The target is acylphosphatase from Bacillota.

Target sequence: MKRYNMIFKGRVQGVGFRYKSYLLANELGLTGDVNNLYDGDVELNIQGDREKIDLFLEKLAMDRFIRIDDIEIKEKELINNEEKFKLS

Starting nanobody, numbered sequentially along its chain: QVQLVETGGGLVQPGGSLRLSCTASGFTFSSYGMNWVRQAPGKGLEWLSGIFSSGIFKYYADSVKGRFTISRDNAKNTLYLQMNSLQPDDTAVYFCARGVSFGNVKGLNYWGQGTQVTVSS

Structure prediction before any mutation:
Amino acid sequence: MKRYNMIFKGRVQGVGFRYKSYLLANELGLTGDVNNLYDGDVELNIQGDREKIDLFLEKLAMDRFIRIDDIEIKEKELINNEEKFKLS
Amino acid sequence: QVQLVETGGGLVQPGGSLRLSCTASGFTFSSYGMNWVRQAPGKGLEWLSGIFSSGIFKYYADSVKGRFTISRDNAKNTLYLQMNSLQPDDTAVYFCARGVSFGNVKGLNYWGQGTQVTVSS
């Protein structure tokens, strides 16, 4: 069980990123949230099994309209009682 | 101008090792994910490995997992691929490419010229 804060850089706004993240994370049993940032990046907090988080990133990067140039990642402390992945 | 230059290719015997380097210029290297991709003779592009800007997350194709190690030195603007236990079917041109990908090379928008690796007795 791991938690990460991720900043996605690239063509990541206006391409369905948040909605696709929401669907995919909940399908994989991951919890967290996703927000567009003012500078055009997307901030994402994600918690769950590391293998599921890796699969989430793999599937998200396969999308035809999303182009990820980089992901800045920081490991965070786990949050208790987070039950689902939320759109913000 | 974005430039990626691969070096370190060559001829090696089966079971041998090589270390490839990719020197970047014309952009802030430390702000981008990087990848290694190869193309064997007469074949399509095969994504091998990727690494995010921080180096915390590293990914490998199943075909090279356990034998190849990706790394980066952001202070030197250099990406590396350590290749161990090389076999004849690892013979290919090896490219570095900028961006984040897990096997779909369409998201990679800047590529180097490639360096030849030949594994032969």
């Amino acid at each position: 069980m791991k938690r990460y804060n991720m900043i996605f850089k690239g063509r990541v706004q206006g391409v369905g990123f948040r909605y696709k993240s929401y669907l995919l994370a909940n399908e994989l049993g991951l919890t967290g949230d996703v927000n567009n940032l003012y500078d055009g990046d997307v901030e994402l907090n994600i918690q769950g099994d590391r293998e599921k988080i890796d699969l989430f990133l793999e599937k998200l990067a396969m999308d035809r309209f999303i182009r990820i140039d980089d992901i800045e990642i920081k490991e965070k402390e786990l949050i208790n009682n987070e039950e689902k992945f939320k759109l913000s | 101008q974005v430039q990626l230059v691969e070096t370190g290719g060559g001829l090696v015997q089966p079971g041998g090792s090589l270390r490839l380097s990719c020197t970047a210029s014309g952009f802030t290297f430390s702000s981008y994910g990087m990848n290694w991709v190869r193309q064997a003779p007469g074949k399509g592009l095969e994504w091998l490995s990727g690494i995010f800007s921080s180096g915390i997350f590293k990914y490998y194709a199943d075909s090279v997992k356990g034998r190849f190690t990706i790394s980066r030195d952001n202070a030197k603007n250099t990406l590396y691929l350590q290749m161990n236990s090389l076999q004849p079917d690892d013979t290919a041109v090896y490219f570095c490419a900028r961006g984040v990908s897990f096997g779909n090379v369409k998201g990679l928008n800047y590529w180097g010229q490639g360096t030849q690796v030949t594994v032969s007795s």

All structures and binding effects described here come from computation, not from measurement.

What happens with Ser53Arg in the binder's CDR2, where the serine hydrogen-bonds to the target's Asp70 through both its backbone and its side chain?

Result: The variant ranks far worse than the starting design, which remains the reference, the best design so far and the one each swap is made on. No reliable bound arrangement emerges. Arginine could in principle pair with aspartate, but its long side chain probably cannot fit where serine sits.

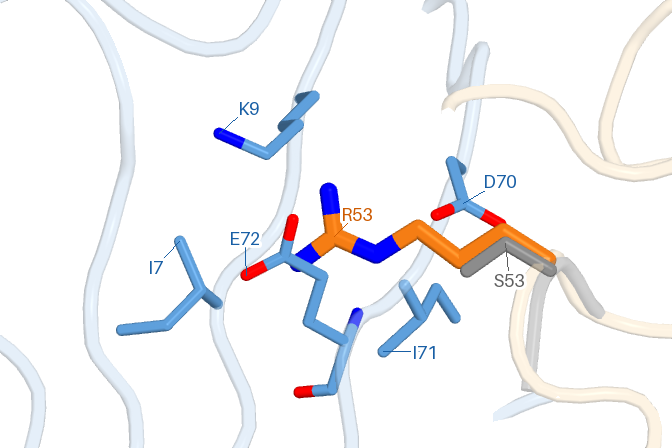
Ser53Arg laid onto the reference pose near target Asp70, Ile71 and Glu72, with the old side chain gray, the new one orange and target residues blue. Each close-up shows one of several predicted models, with close polar atoms joined by dashes; some don't hold up in repeat predictions, and the text doesn't count them.

Gly33 in CDR1 uses its backbone to hydrogen-bond with the target's Asp69 backbone and with Asp70. How does Gly33Asp fare?

Result: It is a far poorer predicted binder, with no dependable placement on the target. The swap likely crowds a close backbone pairing while bringing a negative charge up to two acidic residues.

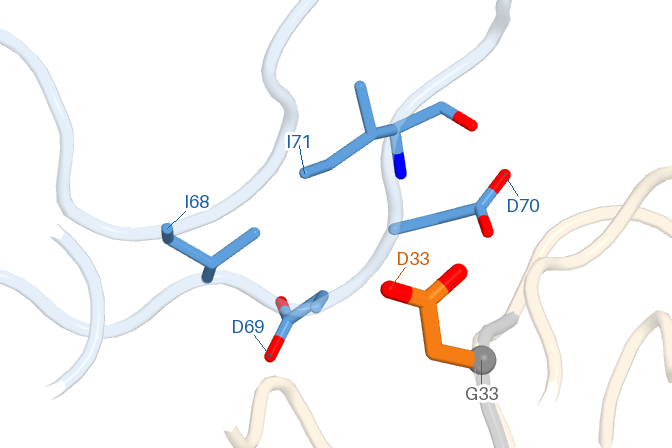
Gly33Asp laid onto the reference pose, beside target Asp69 and Asp70.

Phe52 in CDR2 rests against the target's Leu57, Ile71 and Ile73. What does Phe52His do?

Result: The design ranks far worse, and its position on the target becomes uncertain. Histidine keeps a ring but makes it polar, which probably suits these three hydrophobic side chains poorly.

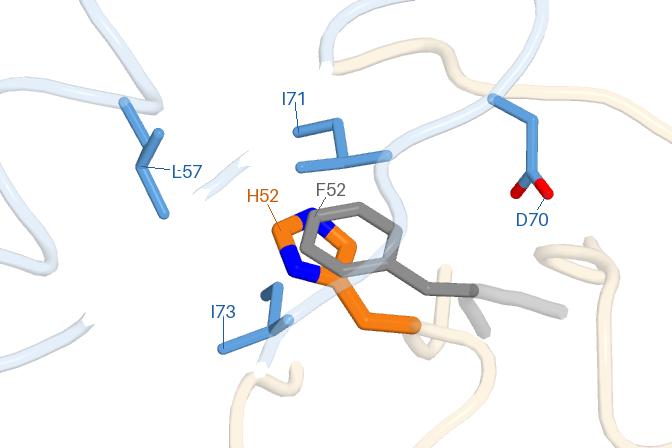
Phe52His with target Leu57, Ile71 and Ile73.

The binder's Phe57, also in CDR2, lies against the target's Tyr4, Arg50, Leu57 and Ile73. What comes of Phe57Trp?

Result: This ranks better and becomes the reference. Tryptophan keeps the contacts with Tyr4, Arg50 and Ile73, though neither it nor the binder's Phe52 now packs against target Leu57. Elsewhere, the binder's Lys106 gains contact with target Met62. The broader ring may cover its patch more fully.

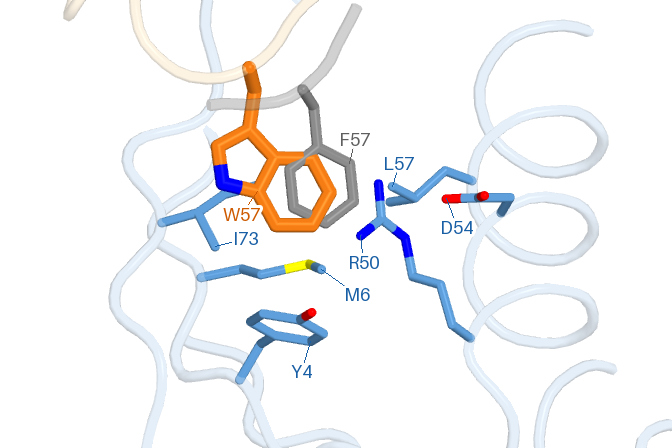
Phe57Trp among target Tyr4, Arg50, Leu57 and Ile73.

In CDR3, Phe102 leans on a target helix at Leu57, Glu58 and Ala61. How does Phe102Arg compare?

Result: It ranks worse. The arginine contacts target Glu58 and forms a salt bridge with Asp54, but it gives up Leu57 and Ala61, and the binder's Tyr59 loses its hydrogen bond to Asp54. The new charge pair apparently does not repay those losses.

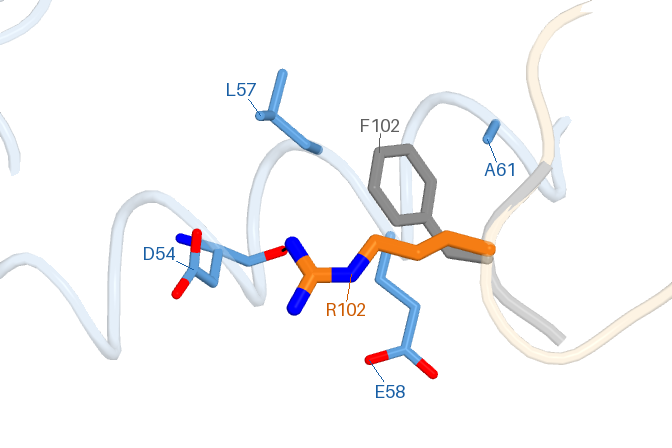
Phe102Arg beside target Asp54, Leu57, Glu58 and Ala61.

What is the effect of Tyr32His in CDR1, where the tyrosine sits against the target's Asp69?

Result: The swap gives a poorer predicted binder. Histidine only grazes target Asp69 and Asp70, suggesting that the smaller ring cannot supply the packing that tyrosine does.

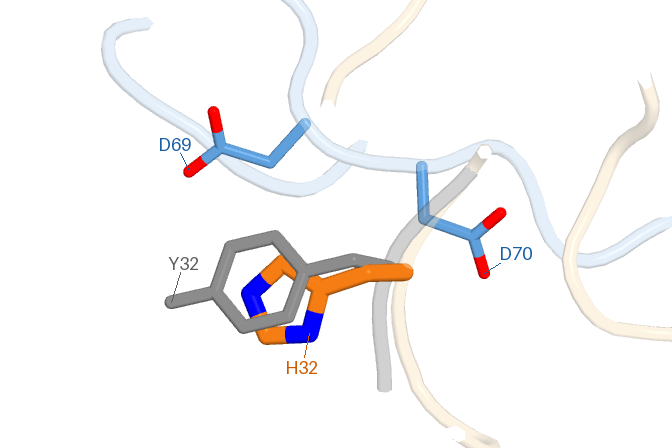
Tyr32His next to target Asp69 and Asp70.

Gly99 in CDR3 makes only faint contact with the target's Ile68 and Asp69. What follows from Gly99Thr?

Result: The variant ranks far worse and has no convincing bound model. Glycine's light contacts do not explain so large an effect. A branched side chain may lack room here, or the loop may need a backbone shape that glycine adopts more easily.

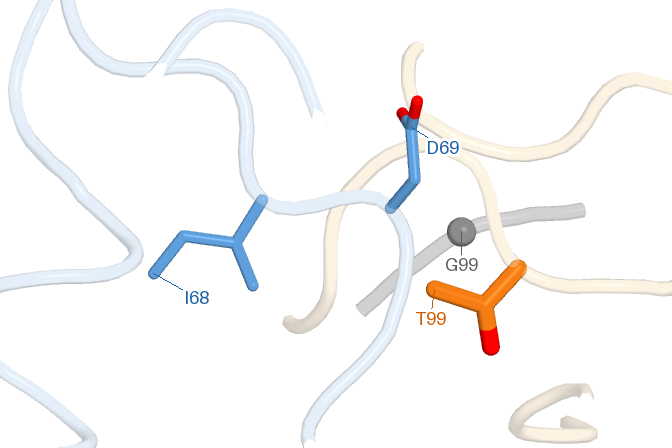
Gly99Thr near target Ile68 and Asp69.

Its neighbour Val100 shares a backbone hydrogen bond with the target's Ile68 and nestles against Ile68 and Asp70. How does Val100Phe turn out?

Result: Predicted binding is far poorer, and the nanobody cannot be placed with confidence. With the two backbones held so close, there is probably too little space for a phenyl ring.

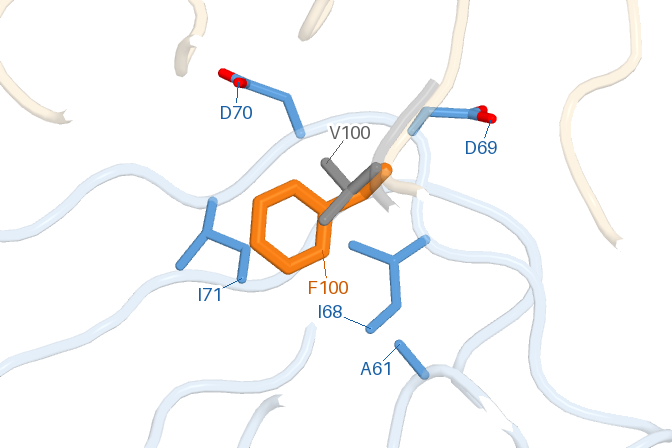
Val100Phe laid onto the reference pose, with target Ala61, Ile68, Asp70 and Ile71.

Further along CDR3, Asn109 just brushes the target's Arg67. What does a trial of Asn109Thr show?

Result: It is a better predicted binder, so Thr109 joins Trp57 in the reference. Threonine also only brushes Arg67 in this model, and the contacts do not explain the gain. An effect on the shape of the loop is one possibility.

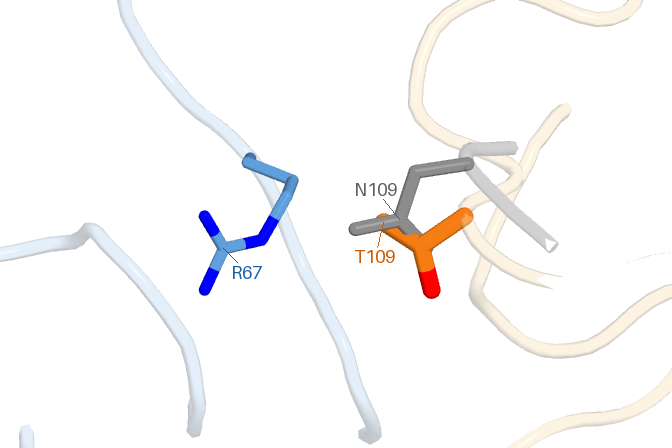
Asn109Thr beside target Arg67.

What about Val100Gly, which removes the binder side chain lying against the target's Ile68 and Asp70?

Result: The design ranks far worse, with no trustworthy complex predicted. Glycine could still make the backbone hydrogen bond, so the likely costs are lost packing and a floppier loop.

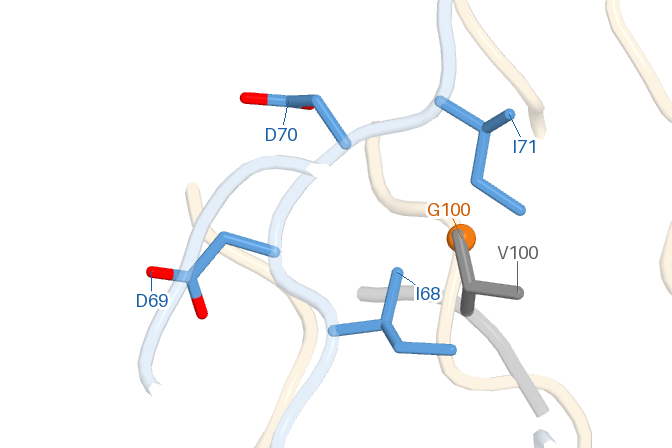
Val100Gly with target Ile68, Asp69, Asp70 and Ile71.

In the current reference, the binder's Phe52 contacts the target's Ile71 and Ile73. Where does Phe52Leu rank?

Result: It ranks better and is carried forward. Leucine holds both isoleucines, and the binder's Phe102 now reaches target Ile71 as well. Set beside the histidine trial, this suggests that the site needs hydrophobic character more than a ring, and that leucine may let its neighbours settle more closely.

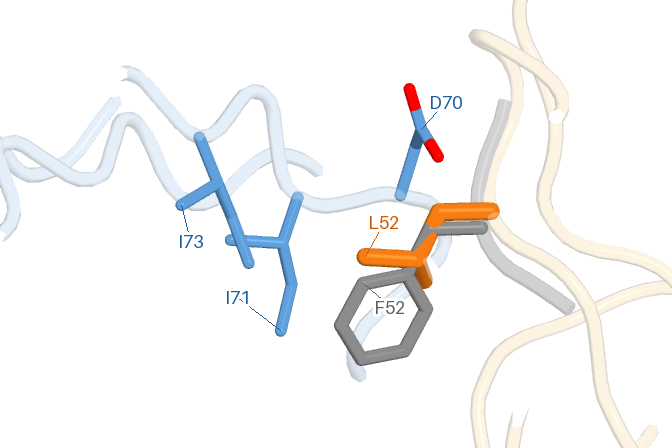
Phe52Leu with target Asp70, Ile71 and Ile73.

The binder's Ser53 still hydrogen-bonds to the target's Asp70 through backbone and side chain. How does the design respond to Ser53Tyr?

Result: It becomes a far poorer predicted binder, without a well-defined position on the target. Tyrosine has a hydroxyl too, but carries it at the end of a bulky ring, probably much too far out to stand in for serine's.

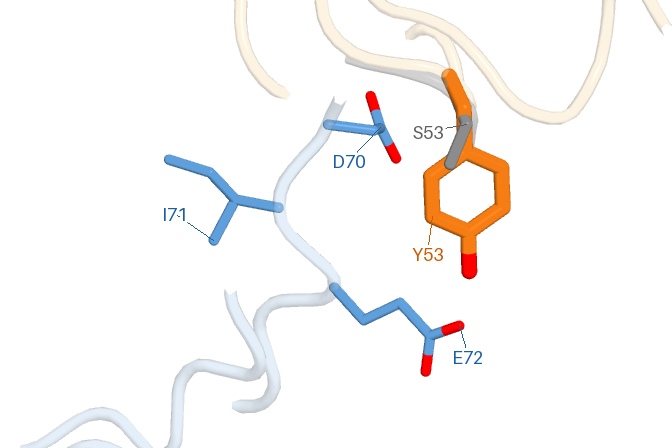
Ser53Tyr near target Asp70, Ile71 and Glu72.

The binder's Trp57 now rests on the target's Tyr4 and Ile73. What happens when Trp57Phe restores the original residue, with Leu52 and Thr109 in place?

Result: The reversal ranks worse, so tryptophan stays. Phenylalanine keeps Ile73 but loses Tyr4, which supports the idea that the larger ring helps by spanning both.

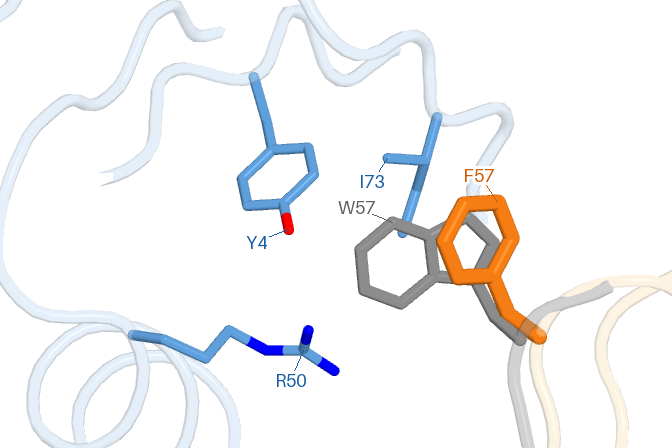
Trp57Phe among target Tyr4, Arg50 and Ile73.

Ser31 in CDR1 lightly touches the target's Asp70. What does Ser31Gly bring?

Result: The two designs rank about the same, and the reference keeps serine. Glycine makes only glancing contact with target Asp69 and Asp70, and the serine hydroxyl seems to contribute little.

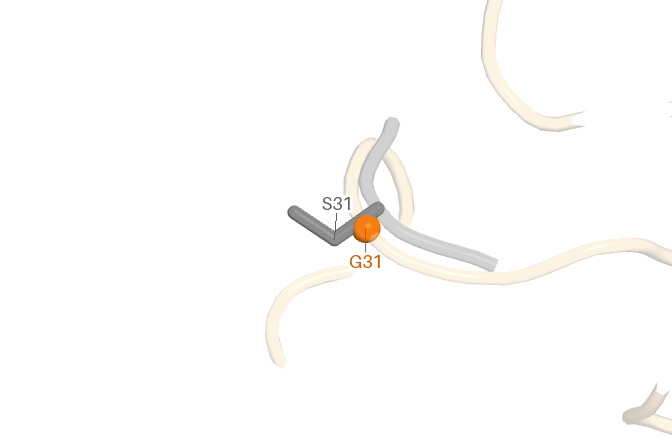
Ser31Gly, with no target residue close enough to be drawn.

Gly107 in CDR3 skims the target's Arg67. How does Gly107Asp fare?

Result: This is a poorer predicted binder. Aspartate does settle against Arg67, but no salt bridge appears despite the opposite charges. The added contact does not account for the decline, which may come from restricting a flexible point in the loop.

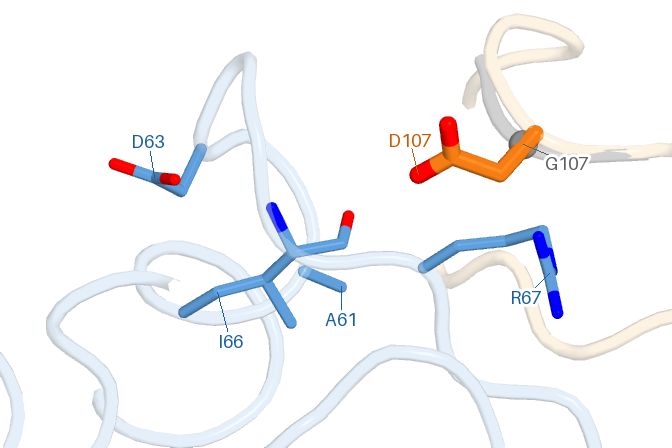
Gly107Asp with target Ala61, Asp63, Ile66 and Arg67.

The binder's Val100 now touches the target's Ile71 as well as Ile68 and Asp70, and retains its backbone bond to Ile68. What is the outcome of Val100Pro?

Result: It ranks far worse, and the prediction settles on no clear complex. Proline lacks a backbone NH and constrains the chain, either of which could disrupt the pairing with Ile68. Together, the swaps here suggest that both valine's size and its backbone geometry matter.

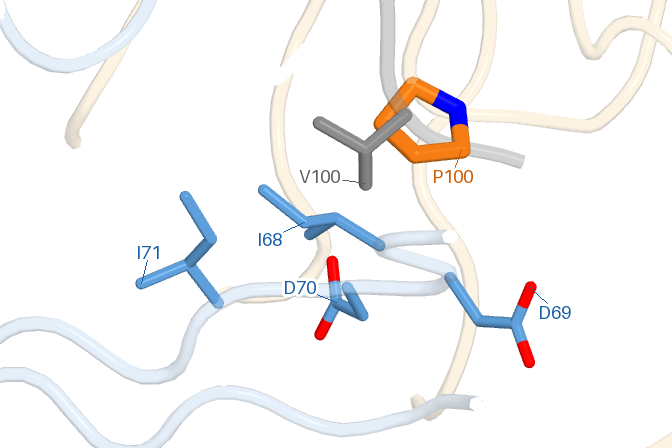
Val100Pro beside target Ile68, Asp69, Asp70 and Ile71.

Tyr59 in CDR2 hydrogen-bonds to the target's Asp54 in the starting design, but in the reference it only grazes Asp54, Leu57 and Ile73. What does Tyr59Ala do?

Result: Predicted binding is essentially unchanged, and tyrosine is retained. Alanine has no consistent contact with the target. The binder's Trp57 picks up target Leu57 while its Phe102 loses target Ala61, so the tyrosine appears dispensable at this stage, perhaps because nearby packing adjusts.

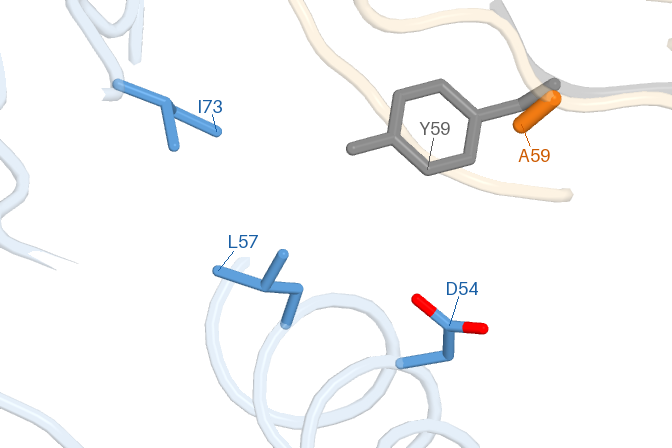
Tyr59Ala near target Asp54, Leu57 and Ile73.

What if Trp57Val puts a short, branched side chain in place of the binder's ring over target Tyr4 and Ile73?

Result: The variant is a far poorer predicted binder. Valine makes no lasting target contact, and other parts of the binder let go too: Gly33 loses its hydrogen bond to target Asp70, and Lys106 loses those to the backbones of target Asp63 and Ile66. A large ring here may steady the whole interface.

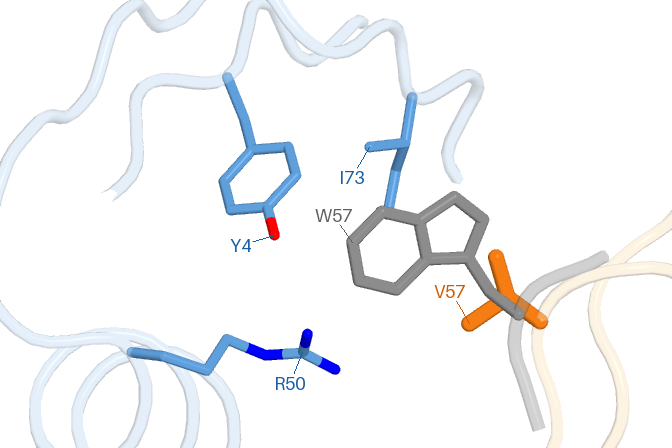
Trp57Val with target Tyr4, Arg50 and Ile73.

How does Ser53Asn compare, exchanging the binder hydroxyl that hydrogen-bonds to the target's Asp70 for an amide?

Result: It ranks far worse. Asparagine keeps both the backbone and side-chain hydrogen bonds and also presses against Asp70, so the contacts alone do not explain the drop. Since arginine and tyrosine also rank far worse here, a tight limit on size is a plausible reading.

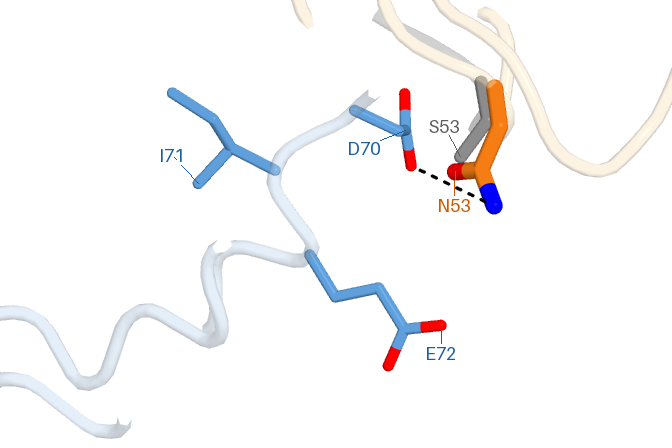
Ser53Asn beside target Asp70, Ile71 and Glu72.

Which design ranks best overall? It is the one carrying Phe52Leu, Phe57Trp and Asn109Thr, a far better predicted binder than the start, with a confidently modelled interface.

Final sequence: QVQLVETGGGLVQPGGSLRLSCTASGFTFSSYGMNWVRQAPGKGLEWLSGILSSGIWKYYADSVKGRFTISRDNAKNTLYLQMNSLQPDDTAVYFCARGVSFGNVKGLTYWGQGTQVTVSS

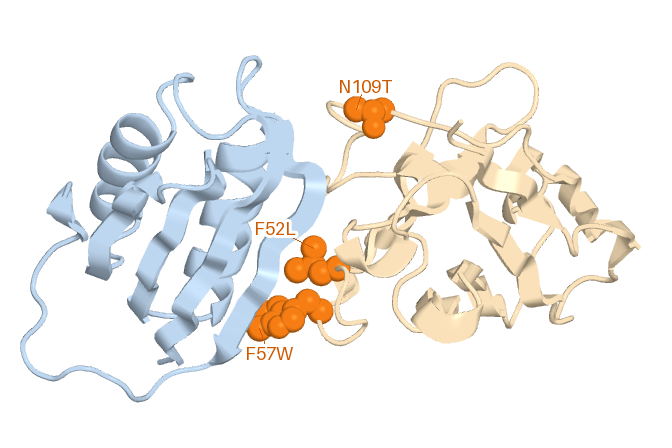
The whole final complex, with the target pale blue, the binder pale orange and the side chains that differ from the start as orange spheres.

What does this target want from a binder? The predictions favor a close fit along the target strand from Ile68 to Ile73. The binder's Gly33 and Val100 pair with its backbone, Ser53 hydrogen-bonds to Asp70, and Tyr32 covers Asp69. The preferred residues here are glycine at 33 and 99, a small hydroxyl side chain at 53, the compact, branched valine at 100, and tyrosine over histidine at 32.

Beside that strand, the models favor hydrophobic side chains: leucine at binder position 52 against target Ile71 and Ile73, a large aromatic at 57 across Tyr4 and Ile73, and phenylalanine at 102 between the target helix and Ile71. Threonine is preferred to asparagine at 109 and lies against target Arg67 in the final model. There the binder's Lys106 also hydrogen-bonds to the backbones of target Ala61, Asp63 and Ile66, although no trial tests it. Binder positions 31 and 59 each tolerate a smaller residue.

The predictions argue against adding bulk next to the paired backbones, putting glycine or proline at 100, making 52 polar or shrinking 57. They also give no support to charge matching on its own: arginine near the target's acidic residues and aspartate near its Arg67 rank worse in each case tried.